Substitutions in a minibinder against a Cytophagales ester cyclase

The target is an ester cyclase from the bacterial order Cytophagales, possibly one domain of a larger protein. The binder is a largely helical miniprotein of 75 residues.

Target sequence: MRTTHTSEQIVREFLLTVRSGKNPDKARDFMAGKVLAHQMNSENPQTVERTPQNYAAHVKEFVEMYGQFEFEITELIAQENKVYARWKQTGKHLTEIDGYSPTGLPLTEIASAVYRLENGKIVEYWIQIDRAGFDKQLQQANKN

Starting binder: SRERLKQRILRELKAILRALIRAASNGVDDPFGYGSSERRRRRSALEKYFSGFSVDEIDALIEIVYAMIAYVESL

The predicted pose of the binder on its target:
Amino acid sequence: MRTTHTSEQIVREFLLTVRSGKNPDKARDFMAGKVLAHQMNSENPQTVERTPQNYAAHVKEFVEMYGQFEFEITELIAQENKVYARWKQTGKHLTEIDGYSPTGLPLTEIASAVYRLENGKIVEYWIQIDRAGFDKQLQQANKN
Amino acid sequence: SRERLKQRILRELKAILRALIRAASNGVDDPFGYGSSERRRRRSALEKYFSGFSVDEIDALIEIVYAMIAYVESL
Repeated sequence: MRTTHTSEQIVREFLLTVRSGKNPDKARDFMAGKVLAHQMNSENPQTVERTPQNYAAHVKEFVEMYGQFEFEITELIAQENKVYARWKQTGKHLTEIDGYSPTGLPLTEIASAVYRLENGKIVEYWIQIDRAGFDKQLQQANKN
Repeated sequence: SRERLKQRILRELKAILRALIRAASNGVDDPFGYGSSERRRRRSALEKYFSGFSVDEIDALIEIVYAMIAYVESL
């Protein structure tokens, strides 16, 4: 019987507890004190330093801006101490975003990340999002 | 009224909190909060001010602002 916390189990629980917005303050249970977060945007790749505290605050801001959003893990694949995750996140367009007036309609974002763990904690991740698809949803809703 | 003032204070504190959180992201949004792949998010004056702060300084300010929000909400 598997009773250990595998890297896959740790990332699954992190996503469903913290990233999902259900309990962001649990971030320190899953994240190292400082985590390298690589934003894999080809036109301007950036690495930001996350802490459990600023990550939790970041997720809480999402909940305030977009309401309680739906969060679904669509893929989770682990090898050694790296875990690939892909998820779908659906909130509502409740605020002005990039000059587009709020519509109250669903906004869905598909994202993926590879998480690297050390000693049972996330220490680094590389994240990519479907920014073009998200932007097209904003454009489409405002053209109507 | 006292309730209107309370809500105005909360709105200002939350704006400060938002600026701190976004400064910690170094102007790069996480997926759900990032609205456009083809446009850069405009930075507020507060965000620009905090972007010169270290991660530790920003985290400390976030904790302070959360405490202020909690106090005002309890009034």

The site combines a helix bearing target Gln53, Asn54, Ala57, His58 and Glu61 with strands bearing Gln39, Arg50 and Ile129. The binder sets its first and fourth helices against the target helix, while the loop after its first helix reaches across the strands. All structures and binding effects described here are computed predictions, not laboratory measurements. Each step alters the template, meaning the best design so far.

The first step, D29A, removes the carboxylate from binder Asp29, a loop residue that only grazes target Gln39. Predicted affinity is essentially unchanged, and the template stays. The alanine brushes target Ile129, suggesting that neither side chain contributes much in this pose.

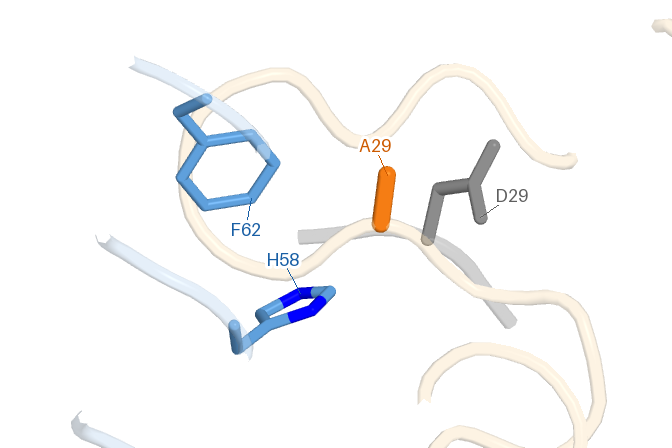
D29A near target His58 and Phe62, with the old side chain gray, the new one orange and target residues blue. Here and below, any dashes link polar atoms that lie close in one sampled model; the text follows the consensus of the predictions, so the two can differ.

Next, R18E reverses the charge of binder Arg18, which forms a salt bridge with target Glu61, while Y66F removes the hydroxyl from binder Tyr66, which rests on target Ala57. Computed binding goes down sharply, and no reliable pose emerges. Repulsion between the two glutamates is plausible, although the substitutions cannot be judged separately.

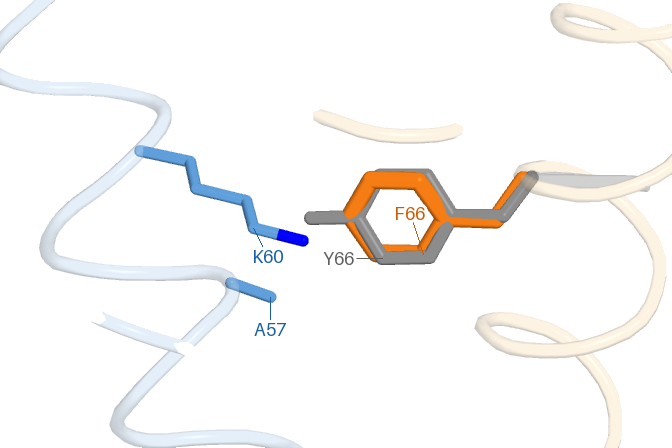
Y66F laid onto the template's pose, beside target Ala57 and Lys60.

F32G strips the ring from binder Phe32, a loop residue that lies against target Phe62, Tyr66, Gln89 and Glu109 and makes a backbone hydrogen bond to the last. Computed binding holds about level, and the template keeps phenylalanine. Glycine only skims target Arg19, Glu109, Ile127 and Ile129. The contacts do not explain why losing so much packing costs so little.

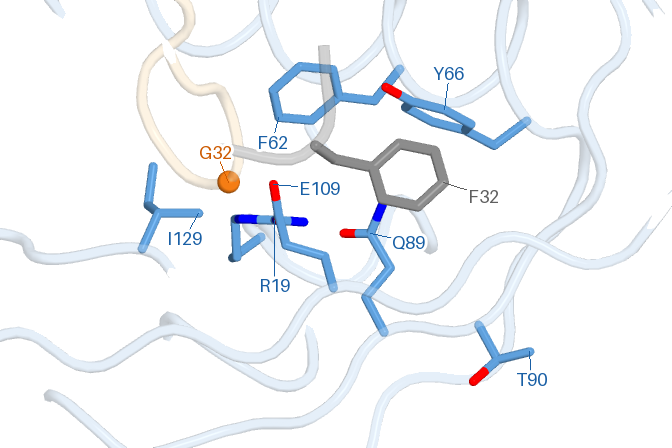
F32G among target Arg19, Phe62, Tyr66, Gln89, Glu109 and Ile129.

In the binder's first helix, I21M replaces an isoleucine seated against target Ala57, His58 and Glu61. Predicted affinity falls steeply, and the binder's placement becomes uncertain. Methionine is also hydrophobic but reaches farther, perhaps too far for the gap between the helices.

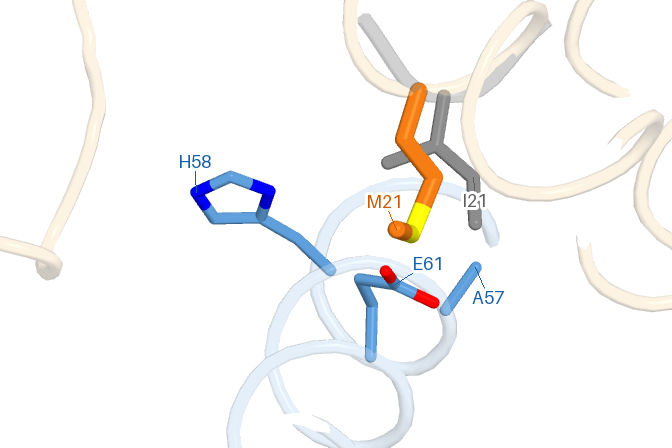
I21M facing target Ala57, His58 and Glu61.

D29N turns the binder aspartate near target Gln39 into an amide, and V55R replaces a fourth-helix valine touching target Glu49. The pair is expected to hurt greatly, and the complex cannot be modelled with confidence. Since alanine is tolerated at position 29, suspicion leans toward the long, charged arginine, but it is not tested alone.

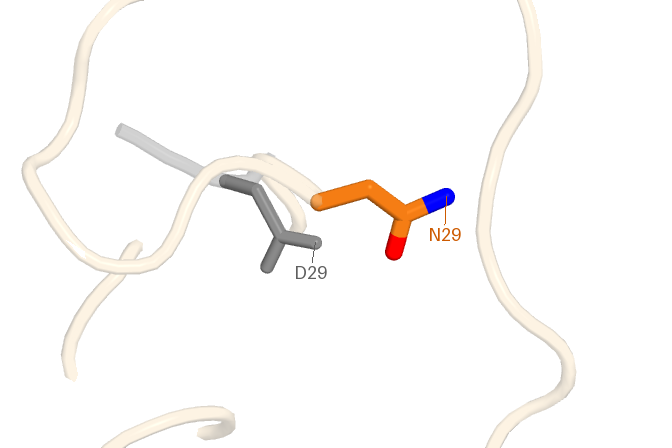
D29N laid onto the template's pose, with no target residue close enough to draw.

I21V shortens binder Ile21 by one carbon where it meets target Ala57, His58 and Glu61. Predicted affinity rises, and this variant becomes the template. Valine keeps the contacts with Ala57 and His58. Binder Ile62 now meets target Gln53 and Asn54, though binder Asp59 loses its hydrogen bond to Asn54. Taken with the methionine result, this suggests that a compact side chain lets the helices settle together more easily.

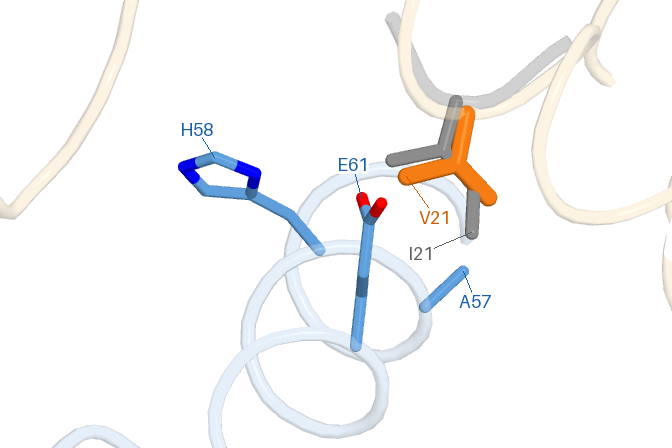
I21V beside target Ala57, His58 and Glu61.

The following step joins D30S in the binder's loop with S36T in its second helix. In the current template, Asp30 lightly touches target Ile129, and Ser36 grazes target Asp98 and Asp135. Computed binding goes up greatly, and both substitutions join Val21 in the template.

Ser30 makes only glancing contacts and Thr36 has no steady partner, but the pose shifts. Binder Val28 gains packing on target Ala37 and a backbone hydrogen bond to target Arg50, and binder Pro31 meets target Phe134. Binder Phe32 leaves target Tyr66 and Gln89 and loses its bond to Glu109. The benefit probably comes from reseating the loop, and neither substitution can be credited alone.

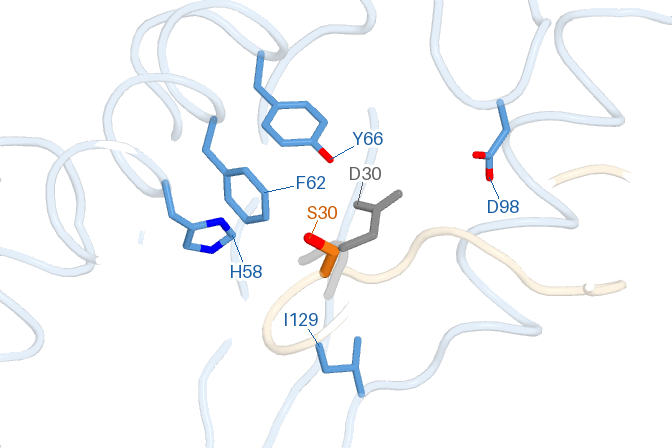
D30S among target His58, Phe62, Tyr66, Asp98 and Ile129.

R40G removes a second-helix arginine with no lasting target contact, while Y66D replaces the binder tyrosine lying on target Ala57. Predicted affinity falls a long way. Neither new residue holds the target, and binder Val28 parts from target Gln46. Lost aromatic packing, a helix loosened by glycine, or both could be responsible.

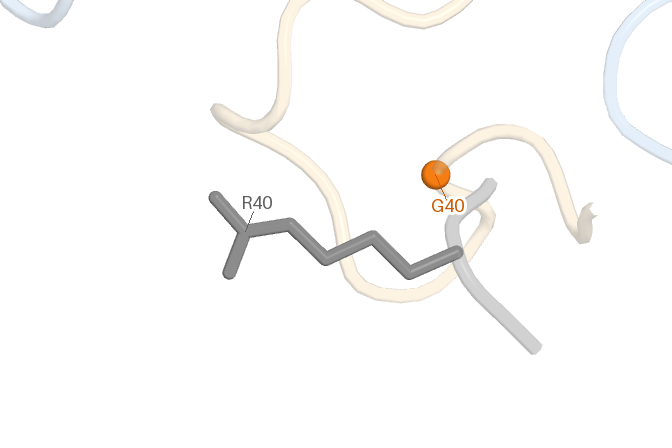
R40G with the template laid onto the new pose and no target residue close enough to draw.

R22L and D59L put leucine at two charged binder positions. Arg22 forms a salt bridge with target Glu61, and Asp59 hydrogen-bonds to target Thr51, Gln53 and Asn54. Together they are expected to hurt severely, and no dependable pose results. Leucine's side chain can make neither salt bridges nor hydrogen bonds, a likely cause, though each position's share is unknown.

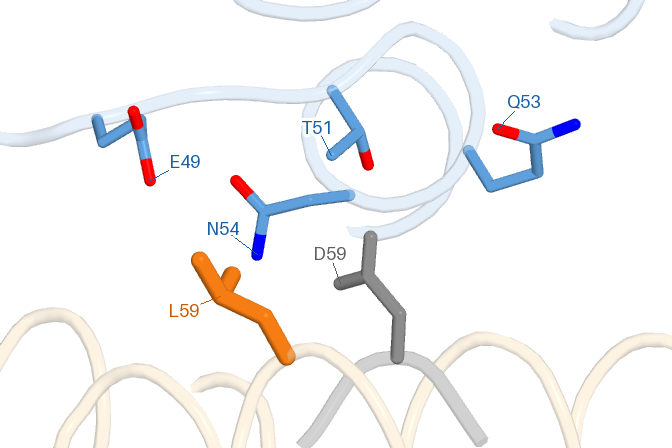
D59L near target Glu49, Thr51, Gln53 and Asn54.

At the end of the binder's first helix, S25V replaces a serine hydrogen-bonded to target Arg50. Computed binding goes down markedly. Valine still touches Arg50, but the bond is gone, as are backbone bonds from binder Val28 to Arg50 and from binder Asp29 to target Gln39. The small polar serine appears to help position the loop that follows.

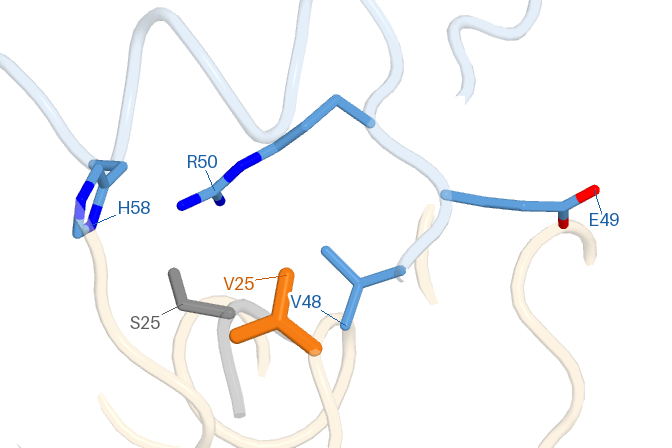
S25V beside target Val48, Glu49, Arg50 and His58.

E63K reverses the charge of binder Glu63, a fourth-helix residue just within reach of target Gln53. Predicted affinity falls sharply. Lysine packs against Gln53, yet binder Val28 loses its hold on target Ala37 and its backbone bond to Arg50. Closer contact at this helix may come at the loop's expense.

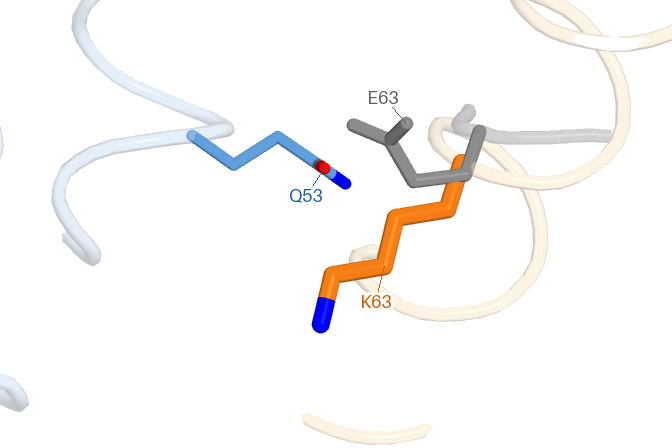
E63K next to target Gln53.

N26H puts a ring at the start of the binder's loop, where Asn26 hydrogen-bonds to target Gln46. This is expected to hurt considerably. Histidine lies on target Val48 instead, and binder Asp29 loses its backbone bond to target Gln39. The ring probably cannot reproduce the amide's bonding geometry.

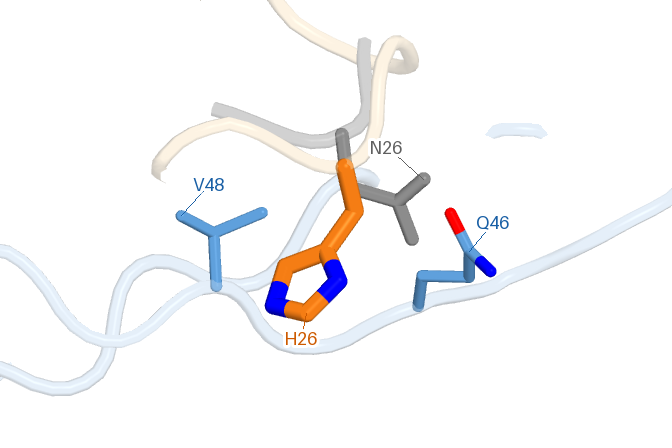
N26H with target Gln46 and Val48.

A60V enlarges binder Ala60, a fourth-helix residue without a steady target partner. Computed binding goes down steeply. Valine finds no partner either, but the backbone bond between binder Asp29 and target Gln39 disappears. Local contacts offer no explanation, though the added bulk might disturb the binder's own packing.

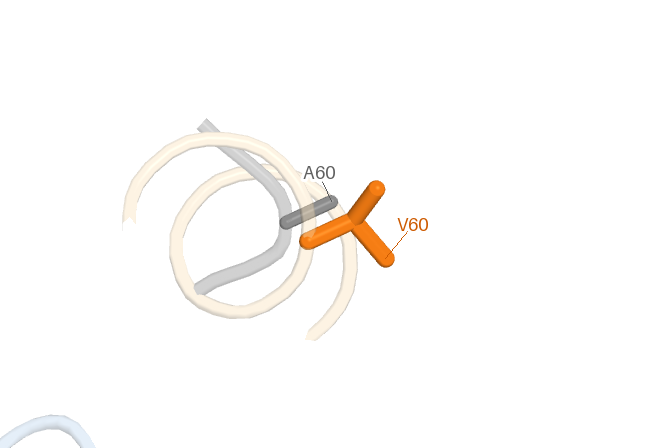
A60V, with no target residue close enough to draw.

A24V makes the same enlargement in the first helix, where binder Ala24 rests on target Asn54. Predicted affinity falls far below the template's. Valine retains that contact, but binder Ser25 loses its bond to target Arg50, and binder Val28 leaves target Ala37 and Val48. The branched side chain seems to wedge its neighbours away from the strands.

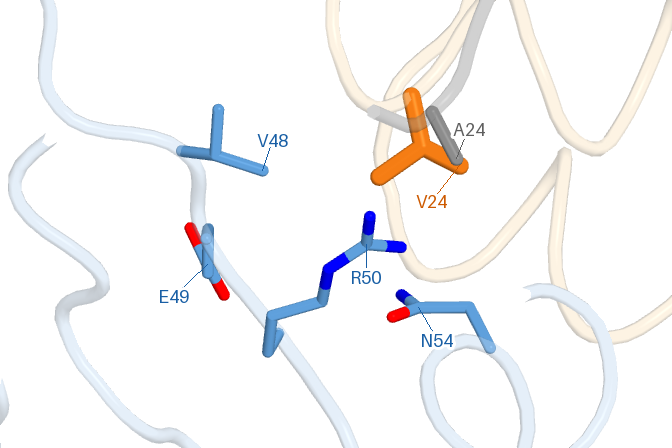
A24V near target Val48, Glu49, Arg50 and Asn54.

A24R revisits the alanine on target Asn54, together with E63I at the binder glutamate that grazes target Gln53. The combination is expected to hurt badly, and it leaves the pose unresolved. Crowding at position 24 would agree with the valine result, but the isoleucine may also contribute.

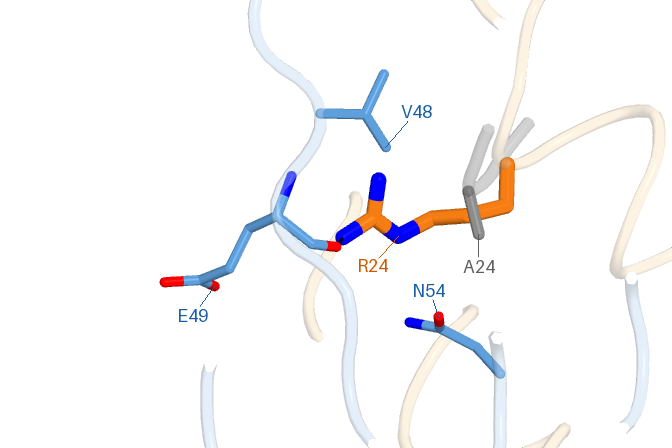
A24R beside target Val48, Glu49 and Asn54.

D29F returns to binder Asp29, which in the present template forms a salt bridge with target Arg50, a hydrogen bond to Tyr125 and backbone bonds to Gln39 and His58. Computed binding goes down heavily. Phenylalanine keeps only packing on target His58. Lost polar bonds and added bulk are the likely causes, and the earlier tolerance of alanine belongs to a pose in which this residue is hardly engaged.

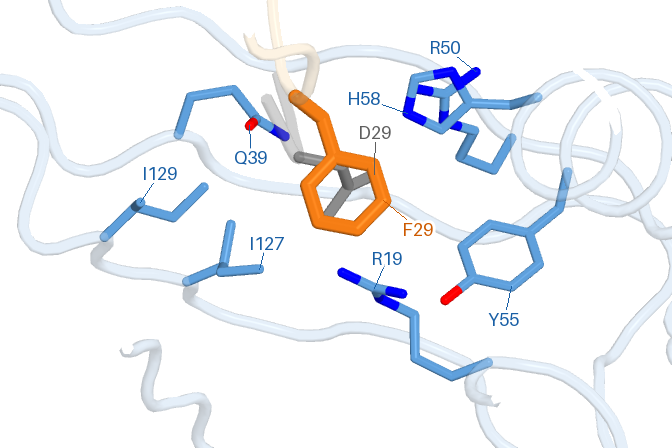
D29F among target Arg19, Gln39, Arg50, Tyr55, His58, Ile127 and Ile129.

P31V replaces the binder's loop proline, which lies against target Glu109 and Phe134. Predicted affinity falls greatly. Valine keeps both contacts and adds a backbone bond to Glu109, but the pose shifts and binder Val28 leaves target Ala37, Gln39 and Gln46. Proline's constrained backbone probably holds the loop in a shape that suits the site.

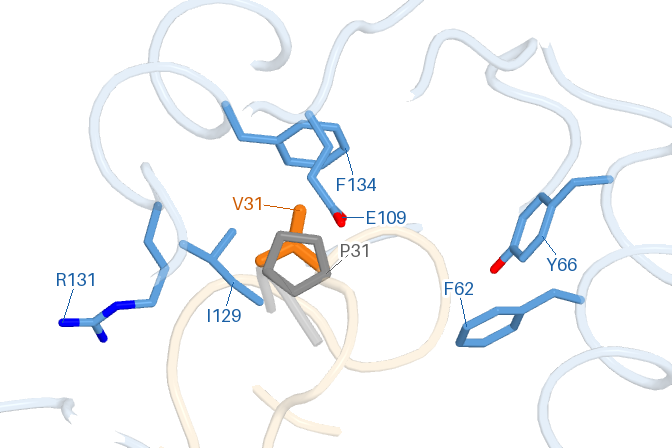
P31V among target Phe62, Tyr66, Glu109, Ile129, Arg131 and Phe134.

The best design carries I21V, D30S and S36T. Its interface is modelled with confidence, and its predicted affinity is far above that of the starting binder.

Final binder: SRERLKQRILRELKAILRALVRAASNGVDSPFGYGTSERRRRRSALEKYFSGFSVDEIDALIEIVYAMIAYVESL

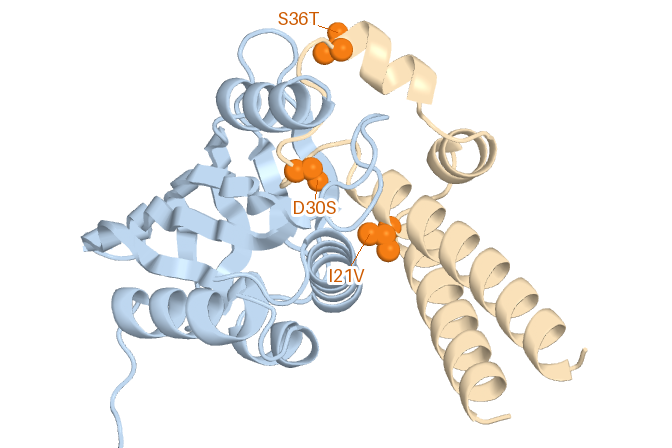
The final complex, with the target pale blue, the binder pale orange and the substituted side chains as orange spheres.

Against this target, the predictions favor compact side chains on the binder's first helix: Val21 against target Ala57 and His58, Ala24 against Asn54, and Ser25 bonded to Arg50. In the loop they favor an amide at position 26 for target Gln46, a carboxylate at 29 for target Arg50 and Tyr125, and proline at 31, with Ser30 and nearby Thr36 adopted as a pair. Binder Val28, packed against the target's strands, loses contacts in many of the variants predicted to bind less well.

Around this core, the favored design keeps binder Arg22 paired with target Glu61, Asp59 bonded to target Thr51 and Asn54, and Tyr66 on target Ala57, although these positions are probed only in double substitutions. The predictions disfavor extra bulk at binder positions 21, 24 and 60, lysine at 63, and hydrophobic replacements for bonded polar groups. A new local contact is not expected to make up for unseating the loop.